Target, a MarR-family transcriptional regulator from Chloroflexota (possibly a single domain of it): MARPDFFDVRQCVCAALRHADRAITQTYDEILAPSGLHITQFTLLAGLAQAAPISINRLAELMGMDRTTLTRNLGPLRQQGWVRVEEGEDHRVRVVTLTEEGKQVLAQAMPFWQQAQKQMIQQLGLEHVEALLAELSTAVESRH

Starting antibody Fv: VH: QVQLQESGPGLVAPSQSLSITCTVSGFPLTKYEINWVRQPPGKGLEWLGMINRRGITSYNSALKSRLSISKDNSKSQVFLKMNSLHTDDTARYYCARDILGAAFYWGQGTTLTVSS VL: DIVLTQSPASLSASVGETVTITCRASGNLIFNLAWYQQKQGKSPQLLVYYIDLDLDGVPSRFSGSGSGTQYSLKINSLQPDDFGSYYCQHKSEDTATFGGGTKLEIK

Predicted structure:
Amino acid sequence: MARPDFFDVRQCVCAALRHADRAITQTYDEILAPSGLHITQFTLLAGLAQAAPISINRLAELMGMDRTTLTRNLGPLRQQGWVRVEEGEDHRVRVVTLTEEGKQVLAQAMPFWQQAQKQMIQQLGLEHVEALLAELSTAVESRH
Amino acid sequence: QVQLQESGPGLVAPSQSLSITCTVSGFPLTKYEINWVRQPPGKGLEWLGMINRRGITSYNSALKSRLSISKDNSKSQVFLKMNSLHTDDTARYYCARDILGAAFYWGQGTTLTVSS
Amino acid sequence: DIVLTQSPASLSASVGETVTITCRASGNLIFNLAWYQQKQGKSPQLLVYYIDLDLDGVPSRFSGSGSGTQYSLKINSLQPDDFGSYYCQHKSEDTATFGGGTKLEIK
């Protein structure tokens, strides 16, 4: 009895990445929950801690987000008083800064993020985490 | 199996230049950063500089004017050059692969003696 | 630039004792602190990274801890093979720095 040829969707790189993203995001959000942050909020605040004051355009580049997605993600952080968005020296430029409250919530969240990172290393193994991050960086850099 | 092997001249006269080659295997230089460290006899570890996967370099500020790091990805080789050697540059020289931006996996090191 | 200050610079202890080596940073570290053992004539060997993460093949009697500017390596139940030098390390994106080292002598 002949078997039909199939496309195995697990062999689609894009589909596999989206599935892994959803699963890993859920894990990080669960571990971060006591901090009151989701992982996307944590990484945005951490990026600002390194780079602020920074223009919205520069922050979007830094975070690998389009401007619309970044603006949507900044809204709740601004409402909480964790970030501030103001005019720069050029009135057309919007500059993002991290407030003292934003620094405090990031500091409180840091131990939970460290726990999530350590869990990934323990679960996958150091060598596999290194290889994964290296290939993901290559995939991002190869985008045309 | 990750391996790093340093090779250099062993003995060099003062005022001359040093060239050490780090040959790596088990990983590609297009995906990993290499750091250089030295250790004078009986003394501690001193970071010299690094070259990242994209070929961008950074150096110890105290030594920056004398150092050059380069690589050949296709040969899996990284090169350390240091000019204007002094006897104080006598040390064991290591190359190391970065581990998750936090730690090093070390080569065996090669000894350089700067003496007339 | 972050400066790491290790203490003590040297330490003598007996087999079976527990010792603690400290590393103070000139500024807050987030995550990137490692500890190395170096035996005479050998390259450094990684014991602990990310402050407290163990490596396969490193005895469980070695443990790291700390936060902010204060970090420690604890060695429980010293063995004769534990003598040598110990270094802490901080790695940033484009620099690295080492503590001055601690020489551990077993009596």

The site was a helical surface of the target running from M110 to E141. Heavy-chain residues are marked HC, light-chain residues LC, and residues without a chain label belong to the target. Numbering is sequential along each chain. All structures and binding effects described here were computed, not measured.

In the starting complex, HC K31, HC R53 and HC R97 formed salt bridges with E135, E141 and E130, respectively, and HC R53 also touched S137 and hydrogen-bonded to T138 and the A134 backbone. HC I99, HC L100 and LC Y49 gathered around L126. LC I30 and LC F31 covered M110, W113 and Q114, while CDR-L2 lay against K118 and I121. Each variant was compared with the parent sequence, meaning the best design up to that point.

## Variant 1

As a result of LC L53F, predicted affinity increased. In CDR-L2, the leucine had rested on K118 and I121. The phenylalanine kept both and extended to Q114 and Q117. Its broad ring probably covered more of the helix face, where the methylene groups of glutamine and lysine offer nonpolar surface. The gain came although HC L100 and LC Y50 lost their packing on I121, and the LC I30 backbone lost its hydrogen bond to Q114. This variant became the parent sequence.

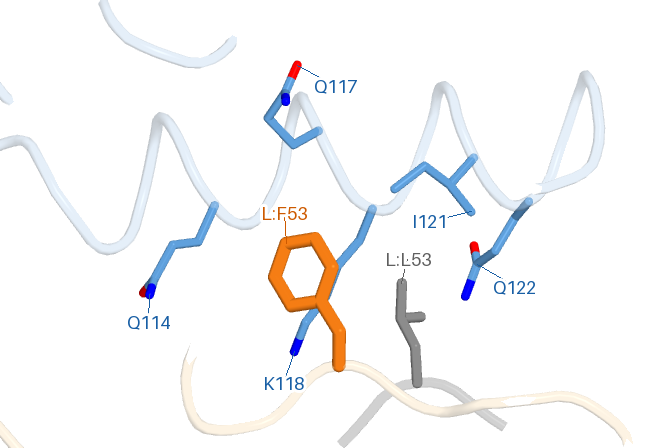
LC L53F beside Q114, Q117, K118 and I121, with the old side chain in gray, the new one in orange and target residues in blue. Throughout, dashed lines are the polar contacts of just the one model drawn; only those that persist from model to model count as bonds in the text.

## Variant 2

Upon LC Y49K + LC I51F, the complex was predicted to form less readily. The framework residue LC Y49 had packed against L126, which the lysine only grazed. In CDR-L2, LC F51 turned a marginal contact with Q114 into full packing. Elsewhere, HC R54 gained a salt bridge with E141 and LC I30 reached A49, but LC F53 lost Q117. Placing a charge beside the nonpolar L126 may have outweighed the additions, although neither substitution was tested alone. The parent sequence was retained.

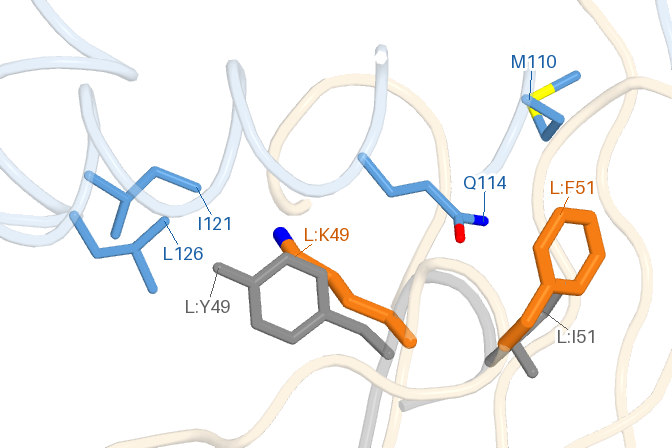
LC I51F and LC Y49K, shown with M110, Q114, I121 and L126.

## Variant 3

After LC F31R, the binder showed a loss in computed affinity relative to the parent sequence. In the parent, this CDR-L1 phenylalanine packed on W113. The arginine instead lay against M110 and Q114 and hydrogen-bonded to the latter, while the salt bridge between LC D52 and K118 disappeared. The new hydrogen bond apparently did not repay these losses and the cost of bringing a charged group into a largely nonpolar patch. The substitution was discarded.

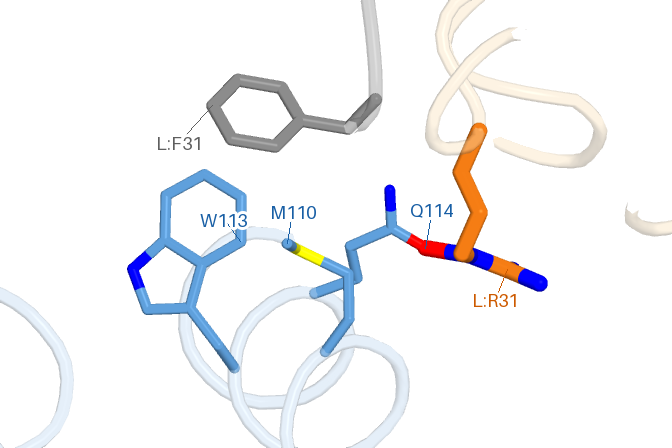
LC F31R, shown with M110, W113 and Q114.

## Variant 4

Against HC Y32T + HC R53S + LC F53D, the parent sequence held a large advantage in predicted binding. The variant could not be placed reliably on the target, so only its former contacts could be interpreted. HC Y32, in CDR-H1, had merely brushed E130, A131 and A134. HC R53, in CDR-H2, had supplied hydrogen bonds and a salt bridge to E141 that serine is too short and uncharged to reproduce. Aspartate at LC 53 removed the ring that had packed from Q114 to I121. Weakening both chains' contacts at once was the likely cause, and nothing was carried forward.

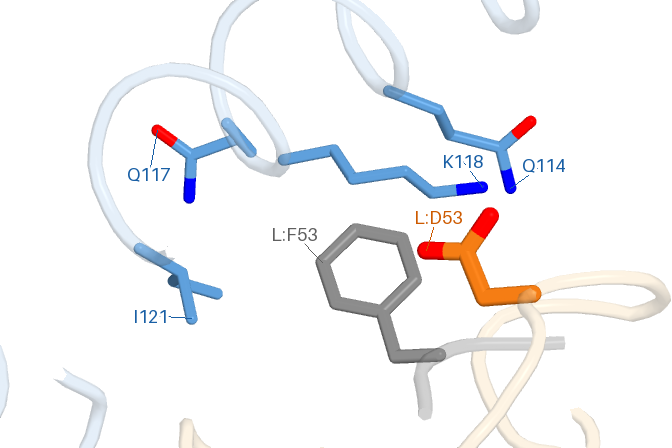
LC F53D, shown with Q114, Q117, K118 and I121.

## Variant 5

With LC D52T + LC D54L + LC E93I, predicted affinity rose. In CDR-L2, LC T52 gave up the aspartate's salt bridge with K118 and barely reached Q114 and K118. Neither LC 54, in the same loop, nor LC 93, in CDR-L3, had a stable target contact before or after. The gains appeared elsewhere: HC K31 hydrogen-bonded to T138, the LC Y50 backbone hydrogen-bonded to Q114, and LC I30 packed on A49.

Contacts at the substituted positions did not explain the result. All three substitutions removed negative charge, which may have suited a site bearing E130, E135 and E141, but their contributions were not separated. All three entered the parent sequence.

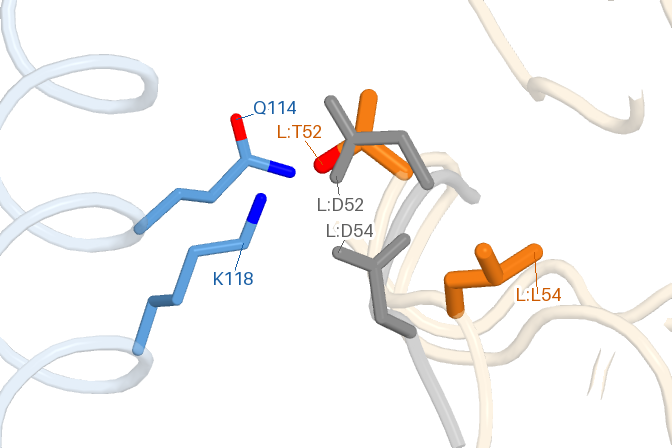
LC D52T and LC D54L, shown with Q114 and K118.

## Variant 6

With HC Y32D, the modelled complex formed less readily. The tyrosine had only skimmed E130 and A131, and the aspartate made no lasting contact. The neighbouring HC K31 also lost its hydrogen bond to T138. A carboxylate near E130 may have been repelled, or the ring may have helped position CDR-H1. Even this peripheral position was therefore sensitive to substitution, and the parent sequence was kept.

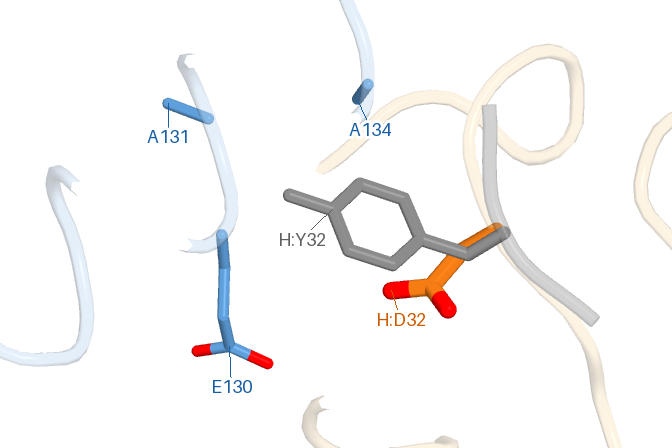
HC Y32D, shown with E130, A131 and A134.

## Variant 7

After LC F31T + LC Y49W + LC F53Y, predicted affinity fell far below that of the parent sequence. LC T31 still packed on M110 and W113, and LC W49 on I121 and L126, as their predecessors had. LC Y53 kept K118 and I121 but lost Q114 and Q117. Across the interface, HC K31 and HC R53 both lost their hydrogen bonds to T138, and HC R53 also lost its bond to the A134 backbone. The bulkier indole or the added hydroxyl groups may have shifted the whole Fv, though no single substitution could be blamed. None was adopted.

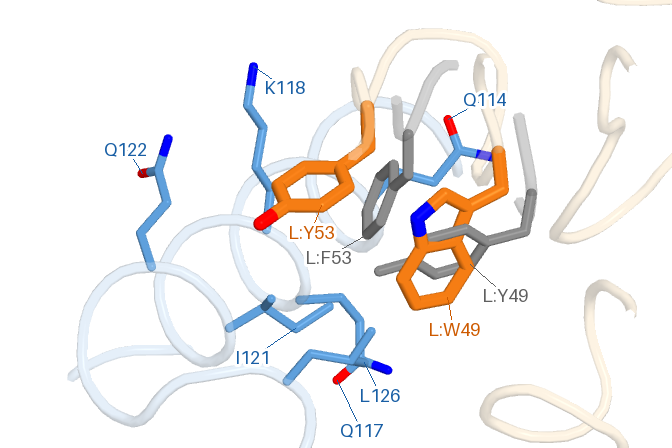
LC F53Y and LC Y49W, shown with Q114, Q117, K118, I121 and L126.

## Variant 8

Between HC R53K + HC L100F + LC Y49M and the parent sequence, computed binding strongly favored the parent. HC K53 preserved the salt bridge with E141 and hydrogen-bonded to S137, but lacked the arginine's bonds to A134 and T138. Lysine keeps the charge without the branched hydrogen-bonding head. In CDR-H3, HC F100 added V129 and L133 to the leucine's contacts with L126 and E130. LC M49 lost the tyrosine's packing on I121 and L126.

In addition, LC F53 withdrew from Q114 and Q117, and the LC Y50 backbone bond to Q114 broke. Wider packing at HC 100 evidently did not make up for these losses, and the parent sequence stood.

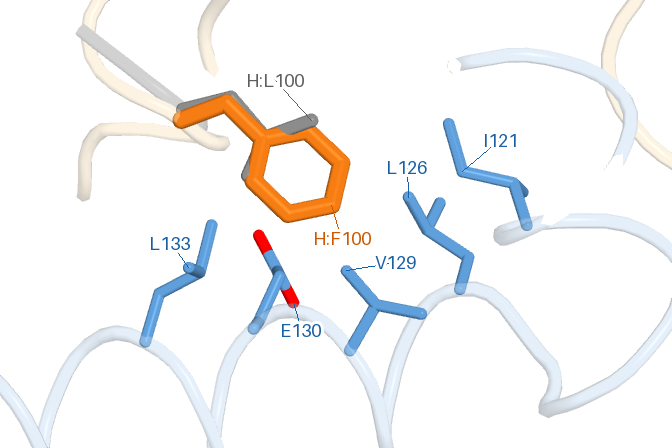
HC L100F, shown with I121, L126, V129, E130 and L133.

## Variant 9

As a result of LC I30L + LC F31V, modelled affinity increased. LC L30 kept the isoleucine's packing on A49, Q50 and M110 and also reached A46. LC V31 kept the phenylalanine's contacts with M110 and W113 and added Q114. Both CDR-L1 positions stayed nonpolar, and the differently branched leucine beside a compact valine may have let the loop fit the helices more closely. The benefit could be assigned only to the pair, which was carried into the parent sequence.

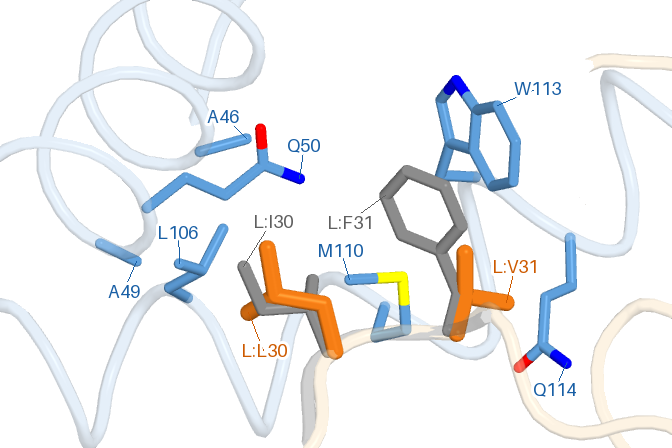
LC I30L and LC F31V, shown with A46, A49, Q50, M110, W113 and Q114.

## Variant 10

Upon HC Y32D + HC R53E + LC I51V, the complex was predicted to form much less readily. HC E53 kept none of the arginine's contacts with A134, S137, T138 or E141, and HC D32 again made no stable contact. LC V51 grazed Q114 as the isoleucine had, while LC L30 lost A49. The loss exceeded that from HC Y32D alone in an earlier parent, consistent with a further penalty for reversing the charge opposite E141. The variant was set aside.

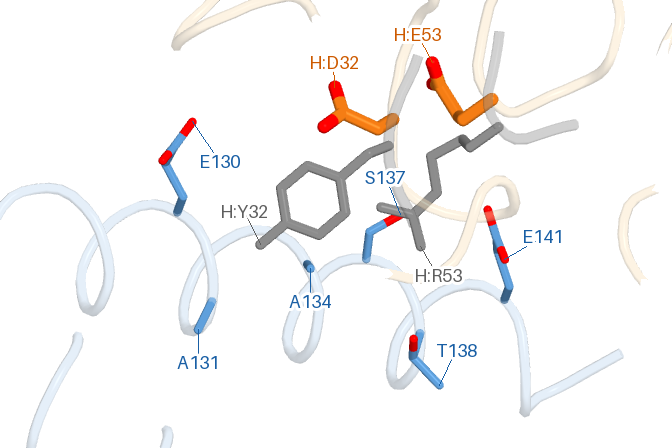
HC R53E and HC Y32D, shown with E130, A131, A134, S137, T138 and E141.

## Variant 11

After HC R53H + HC R97Y + LC F53Y, the binder showed a large loss in predicted affinity, and no dependable binding arrangement emerged. In the parent sequence, HC R53 had paired with E141 and HC R97, in CDR-H3, with E130. Histidine is shorter and mostly neutral, and tyrosine is uncharged, so neither was likely to replace those salt bridges. LC Y53 also added a hydroxyl to the ring that had covered Q114, Q117, K118 and I121. The individual effects remained unresolved, and the parent sequence was unchanged.

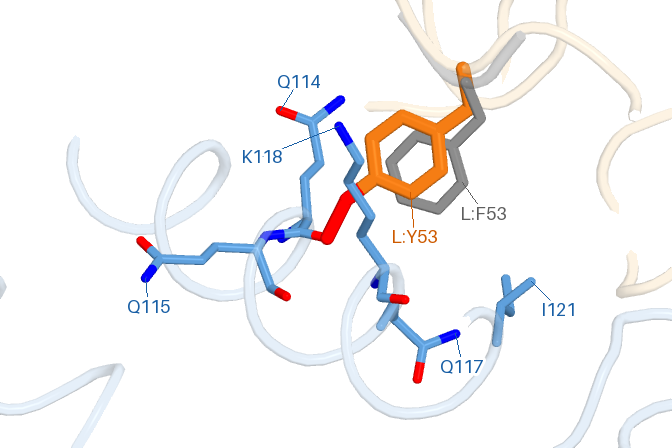
LC F53Y, shown with Q114, Q117, K118 and I121.

## Variant 12

Comparing HC L100E + LC L30S with the parent sequence gave the parent a wide lead in predicted binding. The variant's position on the target was too uncertain to assign contacts. HC L100 had packed on L126 and E130, so a glutamate there would face both a nonpolar side chain and a like charge. LC L30 had filled the space among A46, A49, Q50 and M110, which a small, polar serine would leave largely open. Both substitutions probably removed useful hydrophobic packing, and neither was kept.

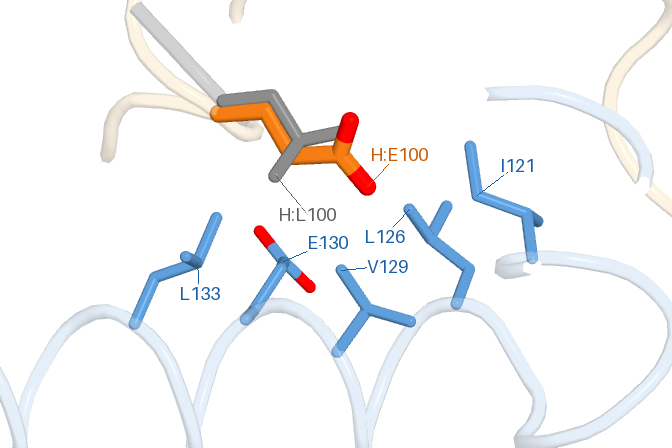
HC L100E, with the variant laid onto the parent's pose, shown with I121, L126, V129, E130 and L133.

## Variant 13

With HC T30S + LC L29V + LC F53L, computed affinity decreased. HC 30, in CDR-H1, and LC 29, in CDR-L1, made no persistent target contact in either form. The restored LC L53 packed only on K118, giving up Q114, Q117 and I121, and HC K31 lost its packing on A134. Removal of the ring was the most plausible cause, in agreement with variant 1, although effects of the other substitutions on loop shape could not be excluded. The parent sequence was retained.

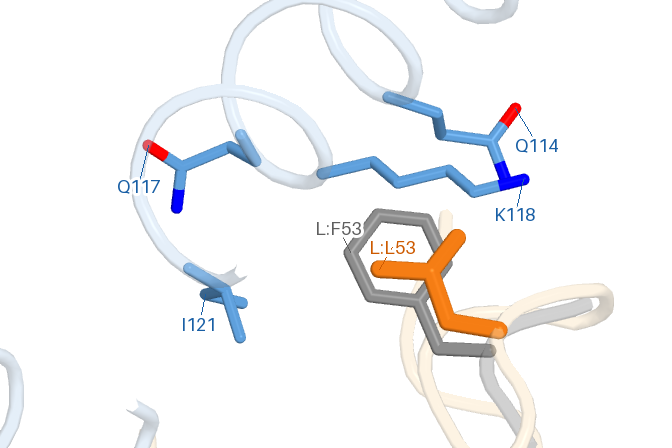
LC F53L, shown with Q114, Q117, K118 and I121.

## Variant 14

Upon HC Y32K + HC R53N + HC R97N, the modelled complex formed less readily. HC N97 lost the salt bridge with E130, but HC K32 formed one with that same glutamate, which the tyrosine had barely reached. HC N53 kept only a faint contact with S137 in place of the arginine's network. The decline was smaller than in the other variants that replaced HC R53, perhaps because the lysine partly substituted for HC R97. The variant was not carried forward.

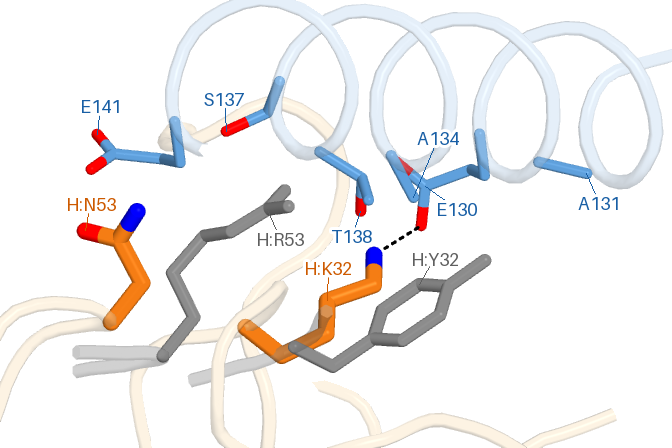
HC R53N and HC Y32K, shown with E130, A131, A134, S137, T138 and E141.

## Variant 15

After LC V31A, the binder showed lower predicted affinity than the parent sequence. The alanine still touched M110 and Q114 but no longer packed on W113, and the adjacent LC L30 lost A49. A lone methyl group was probably too small to reach the tryptophan and keep the loop seated. As with LC F31R, losing W113 accompanied a poorer prediction, and valine was kept.

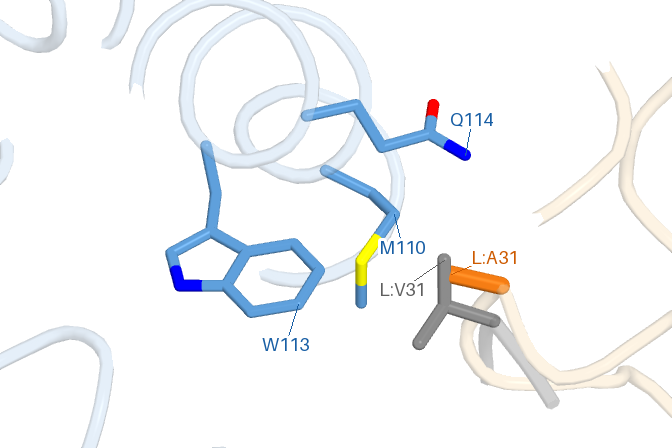
LC V31A, shown with M110, W113 and Q114.

## Final design

The best design overall was variant 9, predicted to bind far better than the starting Fv, with a confidently modelled interface. It carried LC I30L + LC F31V + LC D52T + LC L53F + LC D54L + LC E93I and an unchanged heavy chain.

Final sequence: VH: QVQLQESGPGLVAPSQSLSITCTVSGFPLTKYEINWVRQPPGKGLEWLGMINRRGITSYNSALKSRLSISKDNSKSQVFLKMNSLHTDDTARYYCARDILGAAFYWGQGTTLTVSS VL: DIVLTQSPASLSASVGETVTITCRASGNLLVNLAWYQQKQGKSPQLLVYYITFLLDGVPSRFSGSGSGTQYSLKINSLQPDDFGSYYCQHKSIDTATFGGGTKLEIK

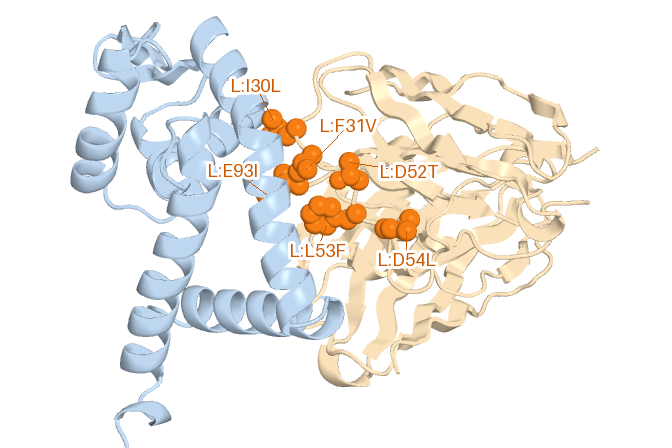
The whole final complex, with the target in pale blue, the binder in pale orange and side chains that differ from the start as orange spheres.

## What the predictions favored

Along the target's acidic stretch, the predictions favored long, positively charged side chains: HC R97 at E130, HC K31 at E135, and HC R53 at E141 with hydrogen bonds to A134 and T138. Every variant that replaced HC R53 fared worse, even with lysine, although each carried other substitutions as well.

The rest of the site favored well-fitted hydrophobic groups. These were phenylalanine at LC 53 across Q114, Q117, K118 and I121, leucine at LC 30 among A46, A49, Q50 and M110, and a nonpolar residue at LC 31 large enough to reach W113. HC I99, HC L100 and LC Y49 covered L126, while LC Y50 packed on W113 and Q117 and hydrogen-bonded to Q114 through its backbone.

The predictions disfavored arginine or alanine at LC 31 and aspartate at HC 32. Evidence from combined substitutions also argued against acidic residues at HC 53 or HC 100, tyrosine at LC 53, and replacement of LC Y49. The salt bridge to K118 was dispensable when acidic light-chain residues were removed together, and added contacts were no reliable gain when the existing packing or the HC R53 network was lost in exchange.